Substitutions in a minibinder against a Sophophora EF-hand domain-containing protein

The target is an EF-hand domain-containing protein from Sophophora.

Target sequence: MRDKAMRAFIESNFKLLDIDSDGVVGVKEYRYNCISRVAIDDIAPIDKAFETLLNDEDRKRGGLSLDRYKELYGQFLGNTADNHPAVNLFGPL

Starting binder sequence: PPPSKEDFKEVVAELKPAFERLAKKYGVSEKILQKGKKALEKAAEKGKFEAISEAHFQFMDQVRKSQ

This is the structural model for those sequences.
């Protein structure tokens, strides 16, 4: 298992999402990526999907840190059970 | 050090099983799944993570649209 390559990929993705480079991906950055990279035309599902990703610390911070983003991406990759919120990392389903 | 061709291949190899699980769970056709896998392979040949990220987002968009 080669964690280095996947970690570098995940960090690269986070940098693309973190438009302001402030170390936090907030709802505005999440919206921008959903709208600009895919054809989603309704903000309400975007905001709901993003809220499912957040824990209490994330809410105090105002969004996802790199460490939280890595955790969620790992959950998405790790055969996590049905209905895991991490599937929403890439927009609403 | 900058990522190598092996690094891009390893990332794609980890993403393919996740695409397969999503296709099974959300009823995505075999044609769409194979398209997603091919897009990952083509993105790895471009030699930059951004291309793989785009292929990943586009597949997730296909999953969402199939719902």
């Amino acid at each position: 298992m080669r964690d280095k390559a996947m970690r570098a990929f995940i960090e690269s993705n986070f940098k693309l999402l973190d438009i302001d480079s402030d170390g936090v991906v907030g709802v505005k950055e999440y919206r921008y990526n959903c709208i600009s990279r895919v054809a989603i035309d309704d903000i309400a599902p975007i905001d709901k999907a993003f809220e499912t990703l957040l824990n209490d610390e994330d809410r105090k911070r105002g969004g996802l840190s790199l460490d939280r983003y890595k955790e969620l991406y790992g959950q998405f990759l790790g055969n996590t059970a049905d209905n895991h919120p991490a599937v929403n990392l890439f927009g609403p389903l | 050090p900058p990522p190598s061709k092996e690094d891009f291949k390893e990332v794609v190899a980890e993403l393919k099983p996740a695409f397969e699980r999503l296709a099974k769970k959300y009823g995505v056709s075999e044609k769409i799944l194979q398209k997603g896998k091919k897009a990952l392979e083509k993105a790895a040949e471009k030699g930059k993570f951004e291309a793989i990220s785009e292929a990943h987002f586009q597949f997730m968009d296909q999953v969402r649209k199939s719902q």

All structures and binding outcomes described here are computational predictions, not measurements.

Round 1. With E54→D, F57→L and D61→K in binder helix 3, predicted binding rises above that of the starting design. D54 keeps the salt bridge to target R37. L57 lies against target R37 and F90, as the phenylalanine did, and adds V38, while K61 only grazes target V38 and A39. Binder S53, H56 and M60 each lose an interaction, so the contacts do not readily explain the gain. All three substitutions carry forward into the parent, the best design so far.

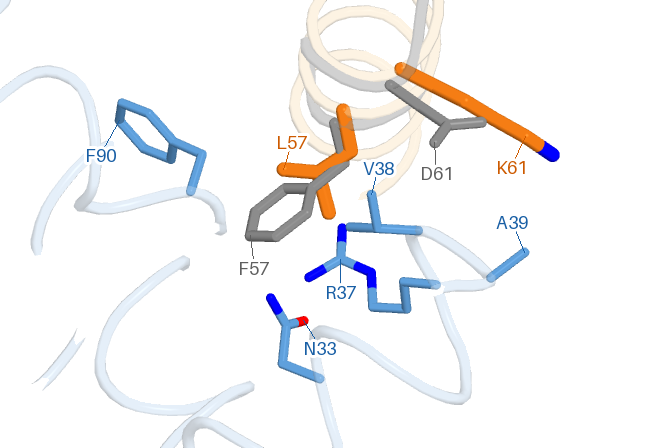
F57→L and D61→K, with old side chains gray, new ones orange, and target residues including R37, V38 and F90 blue. Dashes in these pictures mark polar contacts in a single prediction; some don't hold up in repeat predictions, and the text doesn't count them.

Round 2. When E50→D is applied, binding should stay about the same. The shorter acid in helix 3 still rests on target L16, suggesting that this contact does not need the reach of glutamate. Binder H56 regains contact with target Y73 without evident benefit, and the parent is kept.

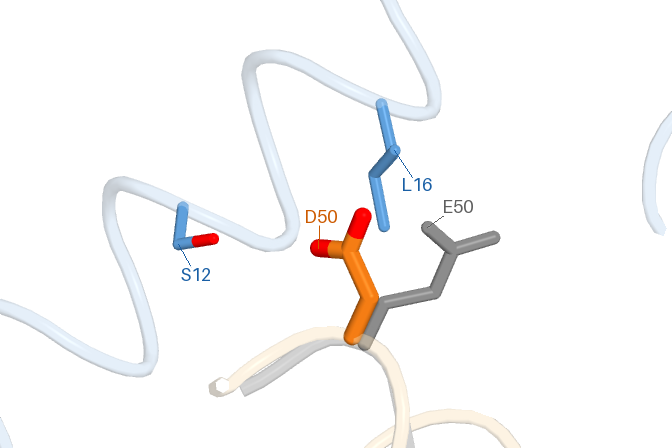
E50→D beside target S12 and L16.

Round 3. The E50→V variant is predicted to bind about as well as the parent. Valine removes the charge and still meets target L16, so the carboxylate appears dispensable, although a small hydrophobic group offers no advantage. E50 stays.

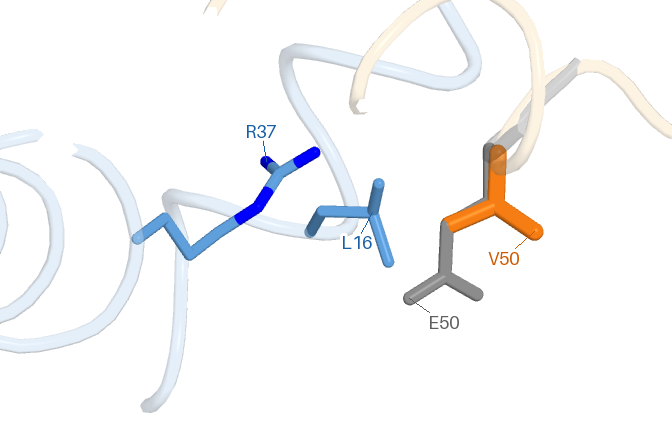
E50→V beside target L16 and R37.

Round 4. Against the parent, R21→T, F49→V and S53→N are predicted to make a far poorer binder. In helix 1, T21 gives up the arginine's hydrogen bond to the target L77 backbone and touches T80 and A81. V49 keeps target F9 and S12 but trades A8 for N13 and L16. N53 merely touches target N13, whereas serine bonded to both N13 and R37. The lost hydrogen bonds and aromatic surface are plausible causes that this round cannot separate. The parent stands.

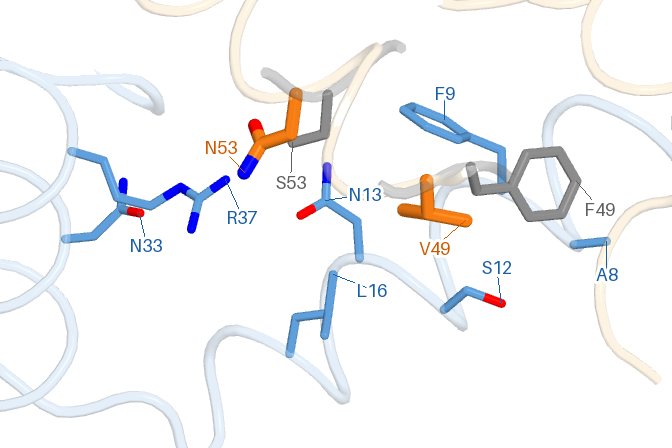
F49→V and S53→N near target F9, S12, N13 and R37.

Round 5. Swapped into the parent, F49→W, I52→L and H56→V boost predicted binding. W49 sets a larger ring against the same target residues, A8, F9 and S12, and L52 stays on target F9. V56 retains target F90 but loses F76 and the hydrogen bond to Y73. Elsewhere, binder A18, M60 and K61 gain target L77, F90 and V38, respectively. Better nonpolar packing may outweigh the lost bond, though no single substitution can be credited. This variant becomes the parent.

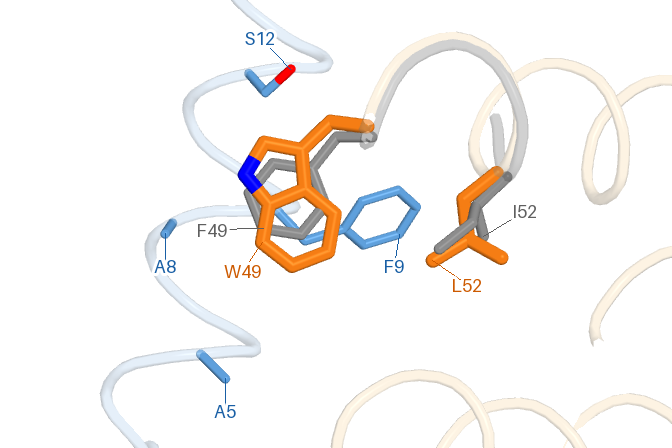
F49→W and I52→L against target A5, A8, F9 and S12.

Round 6. With L57→W alone, modelled binding rises. Tryptophan keeps the leucine's contacts with target R37, V38 and F90 and extends to L17, N33 and C34, while binder V56 picks up target F76. The broad indole probably fills a largely nonpolar site that leucine only partly occupies. W57 is carried forward.

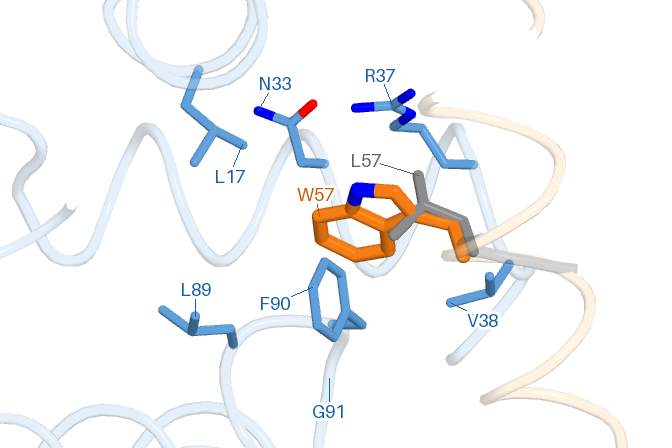
L57→W among target L17, N33, R37, V38 and F90.

Round 7. When W49→F, D54→K and W57→H are applied, binding is expected to weaken sharply. F49 meets the same target residues as tryptophan. K54 forfeits the salt bridge and brings a positive charge toward target R37, which it scarcely contacts. H57 forms a hydrogen bond with target N33 but no longer reaches L17 or C34. The missing ion pair and smaller ring at 57 could both contribute, and the parent is retained.

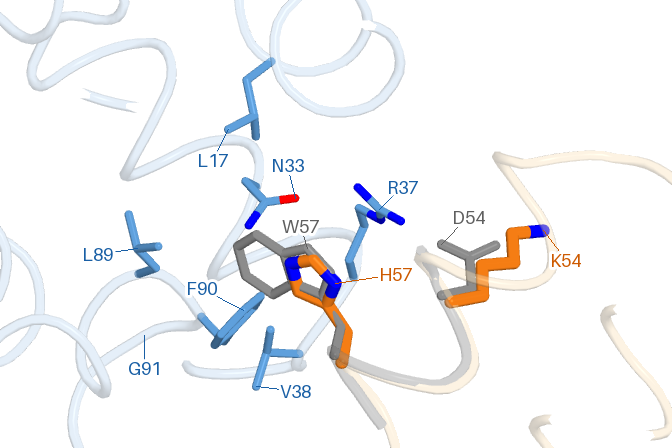
W57→H and D54→K near target L17, N33, R37 and F90.

Round 8. The variant carrying P1→S, K5→L and F8→Y is expected to bind about as well as the parent. Binder position 1 lies in the terminal loop, and positions 5 and 8 in helix 1. None engages the target consistently before or after substitution, which probably accounts for the neutral result. None is adopted.

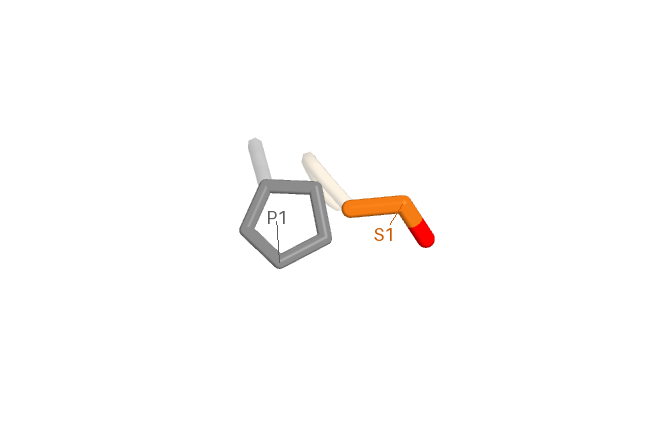
P1→S, with no target residue near enough to be drawn.

Round 9. Relative to the parent, R64→V is predicted to leave a much poorer binder. Near the end of helix 3, the arginine lies along target I40, P92 and L93 and hydrogen-bonds to the backbone of F90 and P92. Valine touches target V38, I40 and L93, but its short side chain has no donor for backbone carbonyls. Further along the helix, binder S53 loses its bond to target R37, and V56 and W57 lose target F76 and C34, respectively. R64 thus seems to help seat the whole helix, and it is kept.

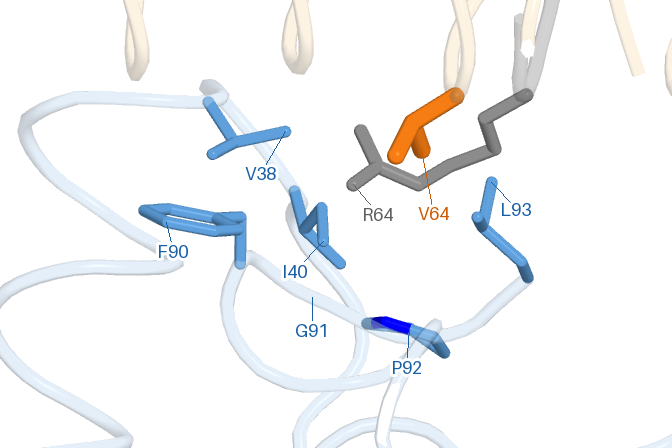
R64→V beside target I40, F90, P92 and L93.

Round 10. Introduced into the parent, E10→H, R21→S and L52→Y severely impair predicted binding. H10 loses the glutamate's contact with target A5, and S21 touches target M6 in place of bonding to the L77 backbone. Y52 leaves target F9 for L16 and a hydrogen bond to N13. The binder also sits differently on the target, so these new contacts may reflect its overall displacement more than local preferences. The parent is unchanged.

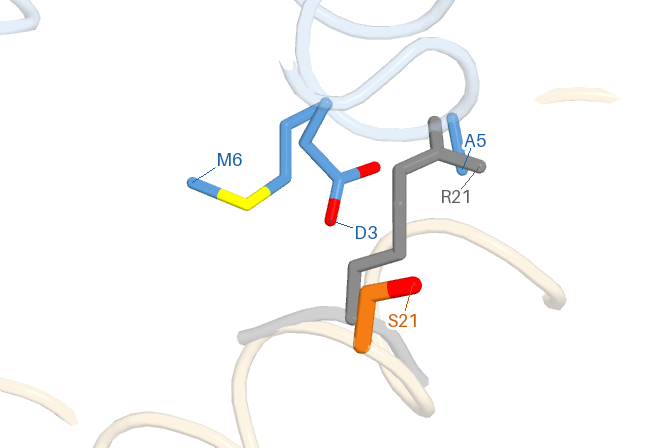
R21→S near target D3, A5 and M6, with the old binder superimposed on the new pose.

Round 11. With D7→W, L52→Y and Q58→Y, computed binding drops. In helix 1, W7 adds target K4 and A8 to the existing A5 contact, and Y52 this time remains on target F9. Y58 disengages, removing the glutamine's hydrogen bond to the target R37 backbone, and binder W57 loses target L17. These helix 3 losses may outweigh the extra surface covered at position 7. The substitutions are dropped.

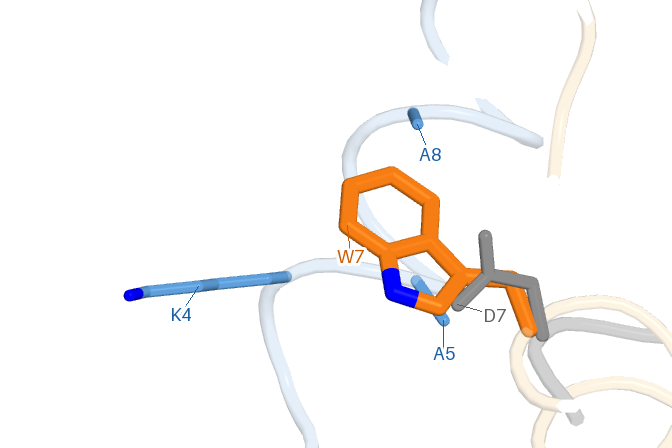
D7→W against target K4, A5 and A8.

Round 12. When E14→Q is applied, predicted binding is essentially unchanged. The amide preserves this helix 1 position's contact with target M6 and removes a negative charge close to target D3. That repulsion apparently costs little, perhaps because solvent screens it. The parent keeps E14.

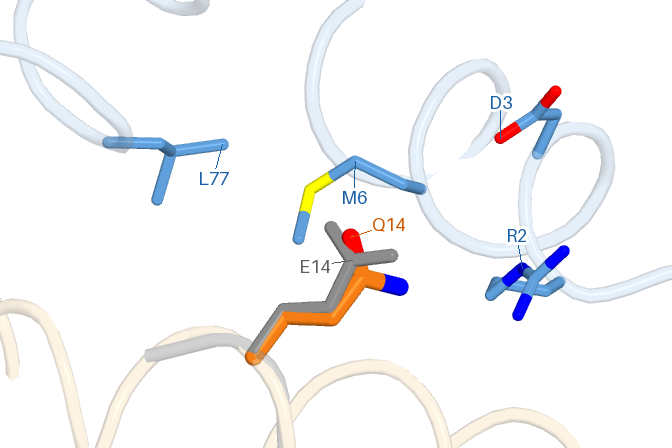
E14→Q near target R2, D3, M6 and L77.

Round 13. The variant with R21→K, L52→F and D54→R is predicted to bind less avidly than the parent. K21 preserves the charge but not the hydrogen bond to the target L77 backbone, suggesting that the guanidinium's geometry matters for that bond. F52 still meets target F9. R54 replaces the salt bridge with a like charge beside target R37, and binder W57 loses target L17. Any of these changes may contribute, and the parent stands.

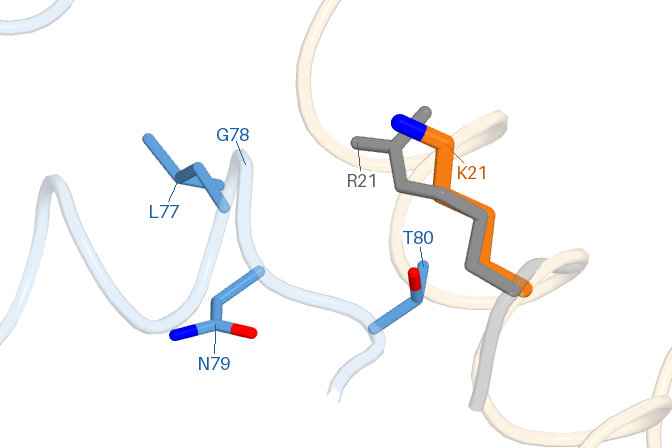
R21→K beside target L77, G78, N79 and T80.

Round 14. Against the parent, E14→V, V63→M and R64→T are predicted to give a poorer binder. V14 keeps target M6 and adds L77, while M63 only brushes target L93, on which the valine rested. T64 retains target L93 alone and makes neither backbone hydrogen bond. Given round 9, removal of the arginine is the likeliest cause. Nothing carries forward.

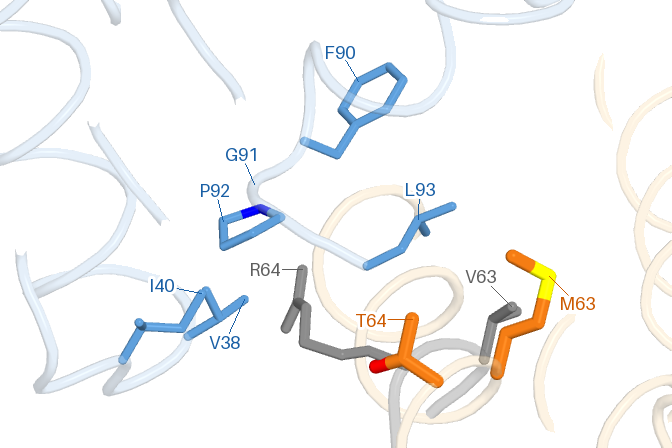
R64→T and V63→M near target I40, F90, P92 and L93.

Round 15. Placed in the parent, D7→Y, S53→L and R64→L greatly impair modelled binding. Y7 adds target K4 to A5. L53 lies against target N13, L16, R37 and F90 but cannot make the serine's hydrogen bonds, and L64 keeps only target L93. New interactions, including a salt bridge from binder E50 to target R37, do not compensate. Nonpolar contact appears a poor replacement for these hydrogen bonds, although the loss of R64 could suffice by itself. The parent is retained.

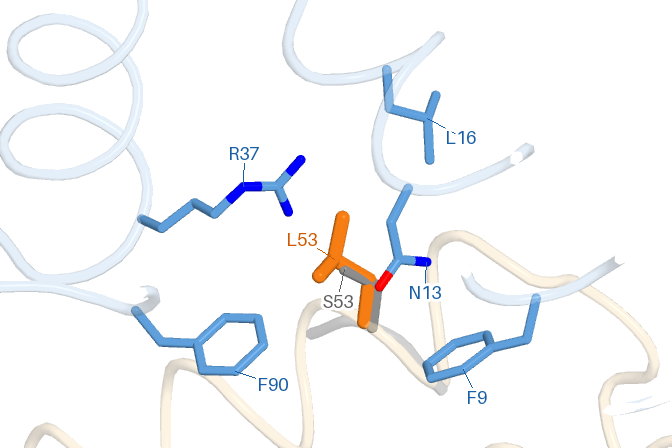
S53→L among target F9, N13, L16, R37 and F90.

Round 16. With L22→Y, E50→Y and K61→M, predicted binding holds steady. In helix 1, Y22 keeps target F76, adds V87, and hydrogen-bonds to H84 and the F76 backbone. Y50 and M61 maintain the contacts with target L16 and V38, respectively. The contacts do not explain why the added bonds bring no gain, and the parent stays.

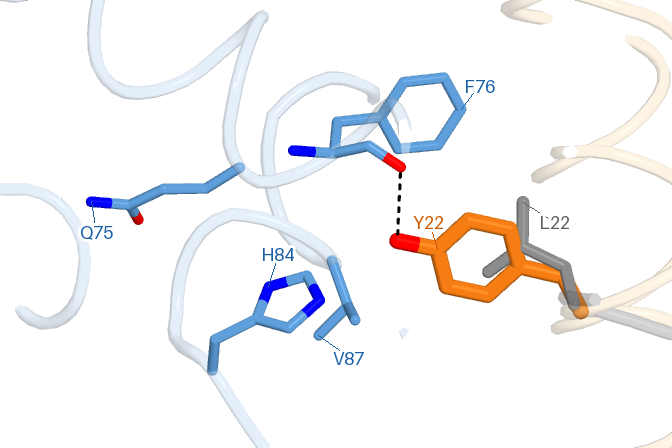
L22→Y beside target Q75, F76, H84 and V87.

The best design overall is the parent established in round 6, which differs from the start by F49→W, I52→L, E54→D, H56→V, F57→W and D61→K, all in helix 3. It is predicted to bind far better than the starting design, and its interface is modelled with confidence.

Final binder sequence: PPPSKEDFKEVVAELKPAFERLAKKYGVSEKILQKGKKALEKAAEKGKWEALSDAVWQFMKQVRKSQ

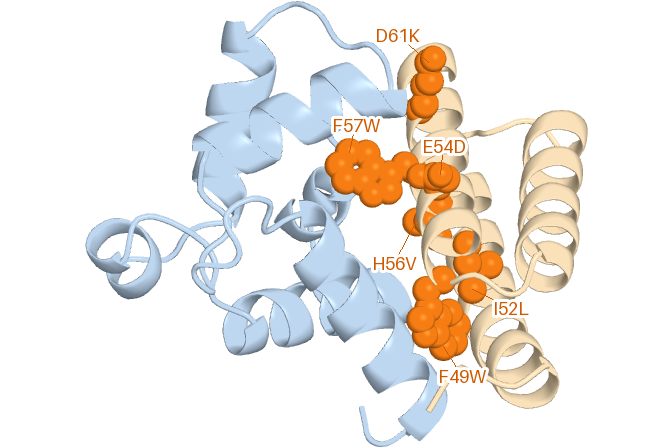
The final complex, with the target pale blue, the binder pale orange, and side chains that differ from the start as orange spheres.

The predictions favor a binder whose helix 3 combines nonpolar packing with well-placed polar groups. Single substitutions give the clearest evidence: tryptophan at 57 spans the site between target L17, C34, V38 and F90, and arginine at 64 bonds to the backbone of the target's C-terminal segment. Grouped substitutions more tentatively support an acid at 54 facing target R37, serine at 53 bonding to target N13 and R37, and glutamine at 58 and arginine at 21 bonding to the target backbone. Binder W49, L52 and V56, favored as a set, cover target F9, F76 and F90, assisted by V11, L15 and L22 from helix 1.

The predictions disfavor shorter, uncharged side chains at 64. Positive charge at 54, aromatic rings at 52 and replacements of R21 or S53 also accompany weaker predicted binding, though each appears only in combination. Binder positions 1, 5, 8 and 50 tolerate the substitutions tried, and the extra contacts at 7 and 22 bring no net gain in the variants that carry them.